A glutamate on a helix of the target, a bacterial DUF2281 domain-containing protein, lay where the CDR2 and CDR3 loops of a nanobody binder met. Every statement about binding here was inferred from computed structures, and nothing was measured.

Target sequence: MTNFHHGKITLEVPDELSEQLLRIGDRLPDLLALSLQQPLLPTKIYHDILDFLTSKPTPEQIIAFRPTAQMQERLNTLLIKSETGELTGTEKQELDEYERIEHLIIMLKAGSLPYLER

Starting nanobody: QVQLVETGGGLVQPGGSLRLSCTASGFTFRNYDMNWVRQAPGKGLEWLSGILRRTGRSSYADSVKGRFTISRDNAKNTLYLQMNSLQPDDTAVYFCARAEQPFNPANVDDLDYWGQGTQVTVSS

Structure prediction before any mutation:
Amino acid sequence: MTNFHHGKITLEVPDELSEQLLRIGDRLPDLLALSLQQPLLPTKIYHDILDFLTSKPTPEQIIAFRPTAQMQERLNTLLIKSETGELTGTEKQELDEYERIEHLIIMLKAGSLPYLER
Amino acid sequence: QVQLVETGGGLVQPGGSLRLSCTASGFTFRNYDMNWVRQAPGKGLEWLSGILRRTGRSSYADSVKGRFTISRDNAKNTLYLQMNSLQPDDTAVYFCARAEQPFNPANVDDLDYWGQGTQVTVSS
């Protein structure tokens, strides 16, 4: 039965938040899952992403969003370990989580492209 | 040295299909996100699609969603773009490009190595 694998929650939210959530659209379940799980990444990364998304960023600001220096340094370390065969199981899970977050950001940037002059 | 080489371009009638390939060398291909970008005559660069390094998750610009499919074969160091339902507006030079760093998708300024491009012309 599909009810065992699919839940529905209804919330009342301020109008400004509702507008932001609609722009997030189909990506909202993944964003919520990232927010609720015990992350292998530094908690600051999740908070920075959520703070950014709720700040009502313009399409230009979304496209310009960049990894923090902390994200870049950690990812580079993990990639080196992956190349040398030194990646632990926990570190592999961390890499997978980076890719999940990266995919979310890519989809947000792609949704913003029609509003830019290219 | 990092090298990306696109093949598969050509002349096609409207409604037709093409498959582009991009062969990579000089870096550990499976560790980098890869992208397709095009430049129509007299126009700027347009990011089309990206594909993540390990999981193969993909994303598309609205202009090509549903018509184009990105894929990769890490064992062959090769990136692909299947293009269906081609129209004259799809005429462009198509580039394969490597993402410089994580979280750099959909912004052509963040692509560090580019192929020389392959011409696609859609015309009667």
């Amino acid at each position: 039965m599909t009810n065992f694998h699919h839940g529905k929650i209804t919330l009342e939210v301020p109008d400004e938040l509702s507008e932001q959530l609609l722009r997030i659209g189909d990506r909202l379940p993944d964003l919520l899952a990232l927010s609720l799980q015990q992350p292998l990444l530094p908690t600051k990364i999740y908070h920075d992403i959520l703070d950014f998304l709720t700040s009502k960023p313009t399409p230009e600001q979304i496209i310009a969003f960049r990894p923090t220096a902390q994200m870049q340094e950690r990812l580079n370390t993990l990639l080196i370990k992956s190349e040398t065969g030194e990646l632990t199981g926990t570190e592999k899970q961390e890499l997978d989580e980076y890719e999940r977050i990266e995919h979310l950001i890519i989809m947000l940037k792609a949704g913003s492209l029609p509003y830019l002059e290219r | 040295q990092v090298q990306l080489v696109e093949t598969g371009g050509g002349l096609v009638q409207p409604g037709g299909s093409l498959r582009l390939s991009c062969t990579a060398s000089g870096f550990t291909f499976r560790n980098y996100d890869m992208n397709w970008v095009r430049q129509a005559p007299g126009k700027g660069l347009e990011w089309l699609s990206g594909i993540l390094r390990r999981t193969g998750r993909s994303s598309y610009a609205d202009s090509v969603k549903g018509r184009f499919t990105i894929s990769r074969d890490n064992a062959k160091n090769t990136l692909y773009l299947q293009m269906n339902s081609l129209q004259p507006d799809d005429t462009a030079v198509y580039f394969c490009a490597r993402a410089e760093q994580p979280f750099n998708p959909a912004n052509v300024d963040d692509l560090d190595y580019w192929g020389q491009g392959t011409q696609v012309t859609v015309s009667s």

Residues were numbered sequentially along each chain, without an antibody scheme, which made that glutamate E102. In the starting model, the binder's CDR2 faced an acidic stretch formed by target D96, E99 and E102. From CDR3, F103 lay among target P67, M71, Y98 and I101, while the binder's framework residue W47 covered target I106, A110 and L113. This nanobody served as the first working design.

The predicted effect of R53Y, in CDR2, on binding was strongly negative. The arginine had rested against target E99 and formed salt bridges with E99 and E102. With tyrosine, the binder could not be placed reliably, so its new contacts were unknown. A neutral ring cannot pair with carboxylates as arginine does, which suggested that the positive charge had helped anchor the loop.

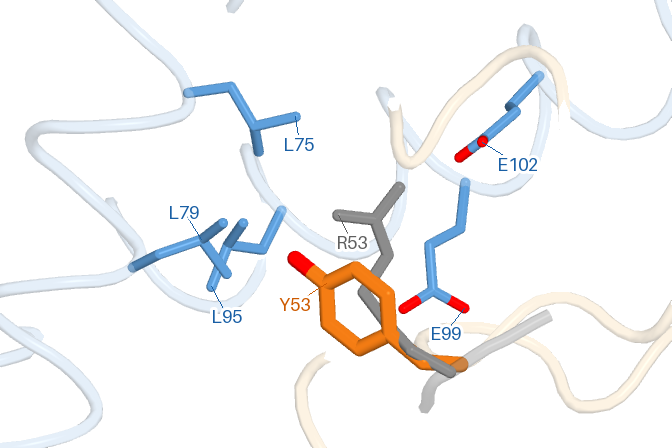
R53Y laid onto the earlier design's pose near target E99 and E102, with the old side chain gray, the new one orange and target residues blue. Each close-up shows one of several predicted models, with close polar atoms joined by dashes; the discussion ignores those that don't recur across predictions.

The L52K mutation, one position earlier in CDR2, compromised predicted affinity. Leucine had packed against target E99, E102 and H103. Lysine kept those neighbors and added a salt bridge to E102. One plausible reading was that removing water from a charged amine in this spot cost more than the ion pair returned. Leucine stayed.

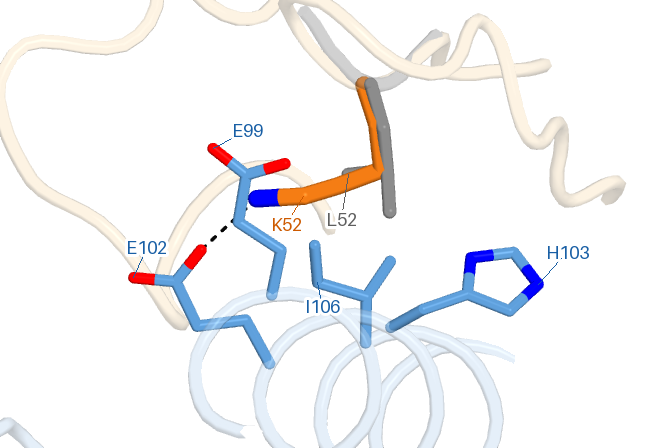
L52K beside target E99, E102, H103 and I106.

The binder bearing D33S in CDR1, R53H in CDR2 and F103Q in CDR3 fell far short of the working design in predicted binding. D33 had sat near the like charge of target E102, R53 had paired with the glutamates, and F103 had combined extensive packing with a backbone hydrogen bond to E102. The variant gave no trustworthy pose. Removing the arginine and the aromatic ring may have outweighed any relief of repulsion, though the separate effects were unresolved.

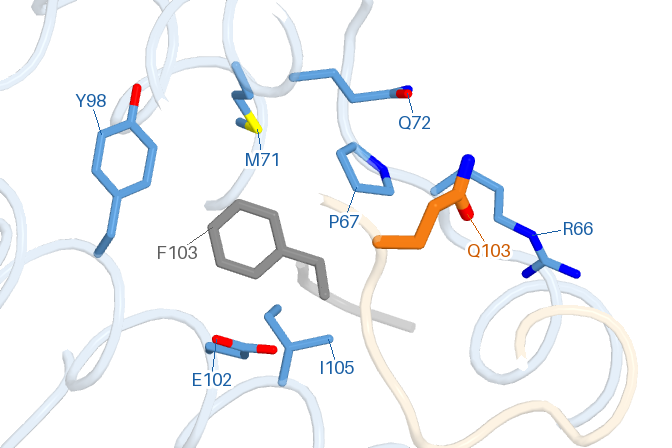
F103Q laid onto the earlier design's pose, among target P67, M71, Y98, E102 and I105.

The computed verdict on L52I and R57L in CDR2, together with N104D in CDR3, was improved binding. I52 retained the leucine's contacts and also reached target I106, while L57 leaned on target H103 as the arginine had. N104 had grazed target R66, P67 and E102, whereas D104 only brushed R66. Binder R53 also gained contact with target L79. A better nonpolar fit or a negative charge near R66 could have helped, but no mutation could be credited alone. All three entered the working design.

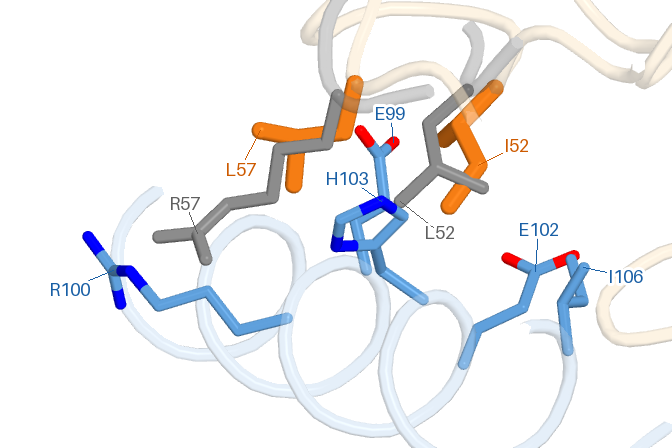
L52I and R57L with target E99, R100, E102, H103 and I106.

Carrying R54K and L57K in CDR2 and P102Y in CDR3, the binder was predicted to attach far less firmly. K54 still touched target L95 and E99 but lacked the arginine's salt bridges to D96 and E99. K57 remained against target H103. The proline had rested on target L75, whereas Y102 lay against P67 and E102. Binder F103 lost target P67 and I101, and binder T55 lost a hydrogen bond to E99, although binder D104 and A106 picked up target K109 and I63, respectively. The tyrosine may have crowded F103, but the variant did not isolate this, and it was set aside.

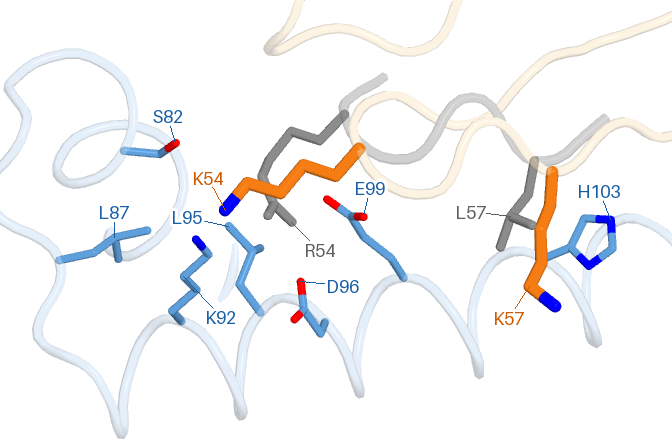
R54K and L57K with target K92, L95, D96, E99 and H103.

The binder with D110Q, in CDR3, was expected to bind less avidly than the working design. The aspartate had formed a salt bridge with target R66, and glutamine found no lasting partner. A neutral amide apparently could not stand in for the carboxylate, so D110 remained.

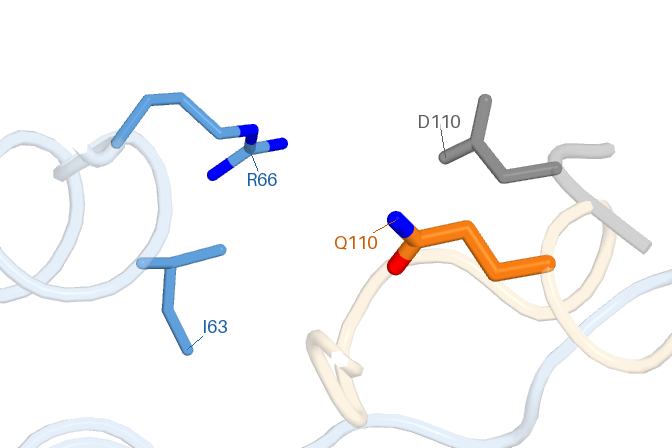
D110Q near target I63 and R66.

The modelled effect of P105G, also in CDR3, was positive. Proline had packed against target K109, while glycine only skimmed I106 and K109, and binder I52 lost its contact with target I106. These sparser contacts did not explain the gain. Freedom from the proline ring may have let the loop adopt a more comfortable backbone conformation. G105 was carried forward.

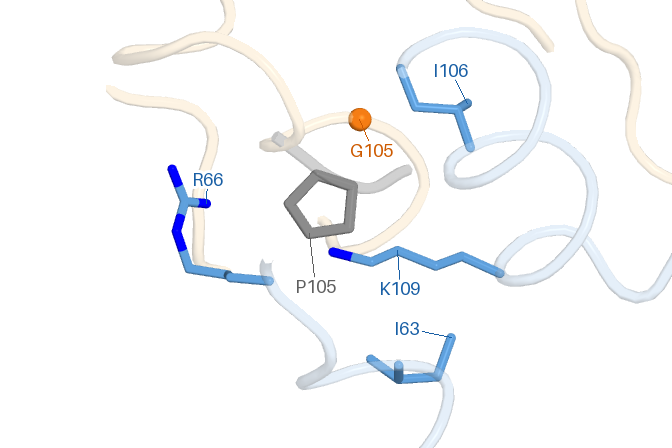
P105G with target I63, R66, I106 and K109.

The P102K mutation in the same loop severely compromised predicted affinity. In place of the proline's packing on target L75, lysine made only glancing contact with Q72, L75 and E102. The pose shifted, bringing binder framework residues V37 and L45 onto target L116. Binder F103 lost its backbone hydrogen bonds to target E102 and K109, and binder N107 left target I63. The proline, which was retained, probably helped hold its aromatic neighbor in position.

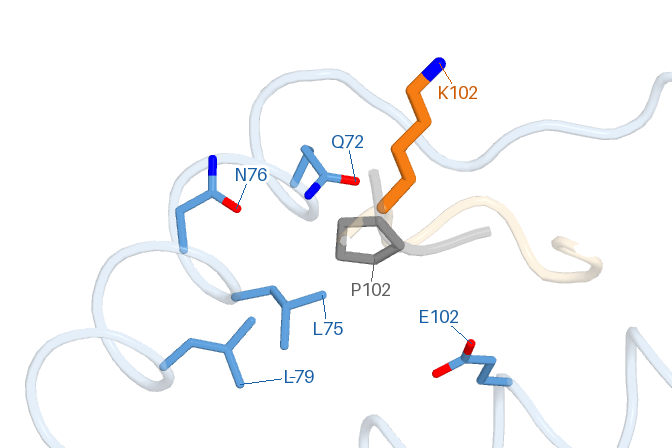
P102K near target Q72, L75, L79 and E102.

The binder bearing T55V, in CDR2, performed about like the working design in the predictions. Valine resembles threonine in shape but has no hydroxyl. It gave up the side-chain hydrogen bond to target E99, kept the backbone hydrogen bond and packing there, and added contact with target D96. The hydroxyl seemed dispensable, or else the new packing offset its loss. T55 stayed.

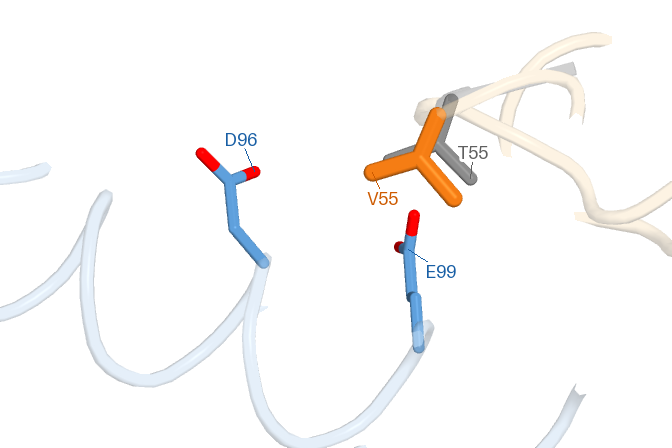
T55V beside target D96 and E99.

The computed verdict on R54Y, in CDR2, was essentially unchanged binding. The salt bridges to target D96 and E99 disappeared, but so did the positive charge close to target K92. Tyrosine kept the packing on L95 and E99, touched and hydrogen-bonded to target S82, and made a backbone hydrogen bond to E99. Binder T55 also reached target D96, and binder A106 reached target A110. Gains and losses appeared to cancel, and the working design was left as it was.

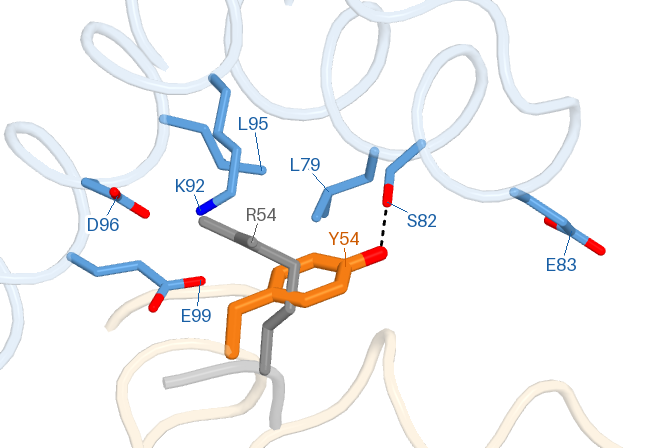
R54Y among target S82, K92, L95, D96 and E99.

Carrying N31I in CDR1 with P102R and N107F in CDR3, the binder was predicted to attach less firmly. I31 settled against target E83, which the asparagine had only grazed. F107 met target I106, A110 and L113 instead of I63. R102 gave up the proline's contact with target L75 and brought a like charge near R66. Binder F103 gained target Y98 but lost its packing on E102 and its backbone hydrogen bonds to E102 and K109. New contacts from binder Q101 to target Q72 and from binder D104 to target R66 did not rescue the variant, which was dropped. The resemblance to P102K cast suspicion on the loss of proline, without proving it responsible.

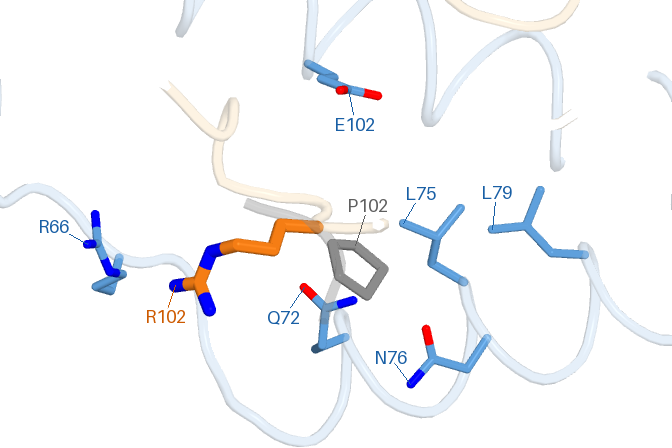
P102R near target R66, Q72, L75 and E102.

The binder with S59R, in CDR2, was expected to bind less avidly than the working design. Serine had scarcely reached target H103, I106 and M107, and arginine packed against them all. Binder A106 gained target A110, but binder S58 lost its backbone hydrogen bond to H103. The larger side chain may have nudged the adjacent backbone out of place, and serine was kept.

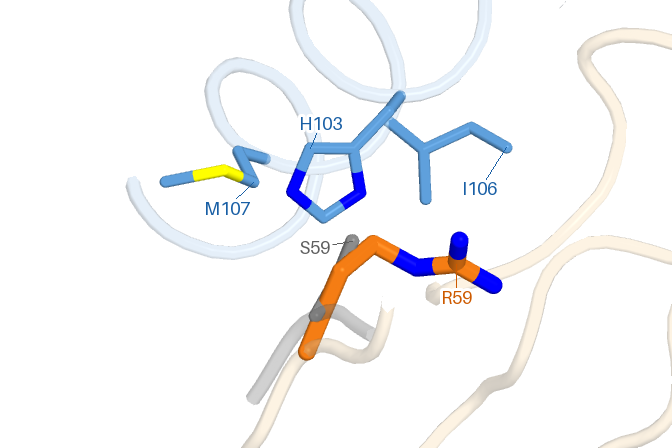
S59R with target H103, I106 and M107.

The predicted effect of G105D, in CDR3, was roughly neutral. Where glycine had lightly touched target I106 and K109, aspartate packed on I106 but approached the like charge of target E102. Binder F103 also lost contact with target M71. The added packing may have balanced these costs. Glycine stayed, although the result suggested that its earlier benefit had come mainly from removing proline.

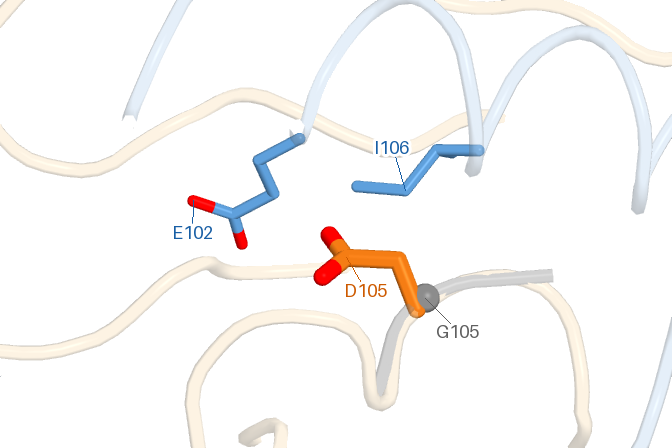
G105D beside target E102 and I106.

The R54H mutation in CDR2 boosted predicted affinity. Like tyrosine, histidine gave up the salt bridges, avoided the charge conflict with target K92 and packed on L95 and E99. It too hydrogen-bonded to target S82 and made a backbone hydrogen bond to E99, but it added a side-chain hydrogen bond to E99. In CDR1, R30 and N31 gained hydrogen bonds to the backbone of target E83 and L79, respectively, while binder T55 touched target D96. The compact ring, able to donate and accept hydrogen bonds, probably suited the space between S82 and E99. H54 joined the working design.

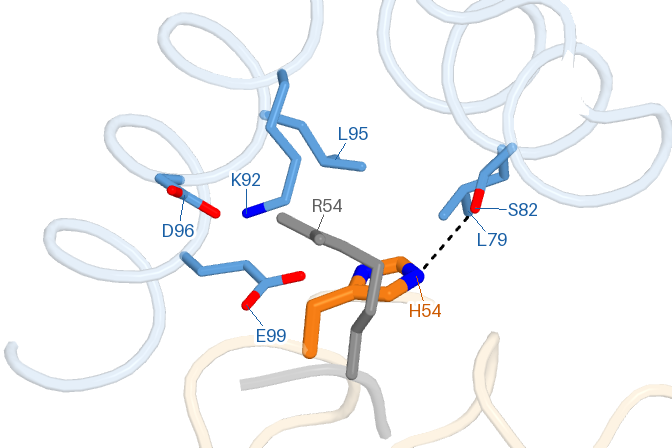
R54H among target S82, K92, L95, D96 and E99.

The binder bearing L57I and S59H in CDR2 and D109Y in CDR3 underperformed the working design in predicted binding. I57 touched target R100 and H103, as leucine had. H59 kept the serine's hydrogen bond to H103 and added packing on H103, I106 and M107. D109 had brushed target R118, whereas Y109 held no stable contact. Binder F103 lost target M71, and the backbone hydrogen bond from binder S58 to H103 broke, as it had with S59R. Bulk at position 59 was therefore a plausible cause, though not an isolated one, and none of these mutations was kept.

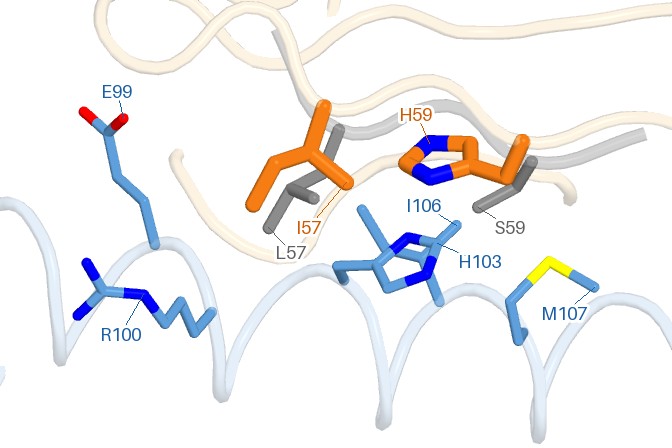
S59H and L57I with target R100, H103, I106 and M107.

The best design overall carried L52I, R54H, R57L, N104D and P105G. It was predicted to bind far better than the starting nanobody, with a confidently modelled interface.

Final sequence: QVQLVETGGGLVQPGGSLRLSCTASGFTFRNYDMNWVRQAPGKGLEWLSGIIRHTGLSSYADSVKGRFTISRDNAKNTLYLQMNSLQPDDTAVYFCARAEQPFDGANVDDLDYWGQGTQVTVSS

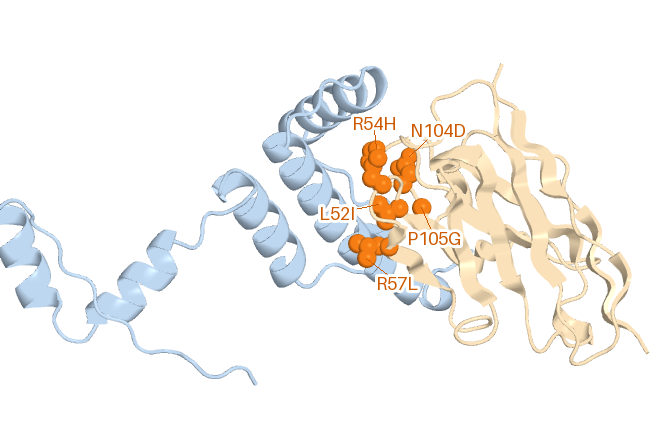
The whole final complex, with the target pale blue, the binder pale orange and the side chains that differ from the start as orange spheres.

Taken together, the predictions favored a binder that held the target helix around E99, E102 and H103 with both CDR2 and CDR3. In CDR2, this meant arginine at 53 to pair with target E102, a nonpolar side chain at 52, and a compact hydrogen-bonding ring at 54 between target S82 and E99. Threonine or valine served at 55, leucine was accommodated at 57, and a small residue at 59 preserved the neighboring backbone hydrogen bond to target H103.

In CDR3, the favored arrangement had proline at 102 and an aromatic side chain at 103, seated among target F65, P67, M71, L75, I101 and I105. Glycine or aspartate served at 105, and acidic residues paired with target R66, with direct support for D110 and only joint support for D104. The predictions argued against tyrosine at 53, lysine at 52, bulk at 59, proline at 105, a large replacement for the proline at 102, and loss of the charge at 110.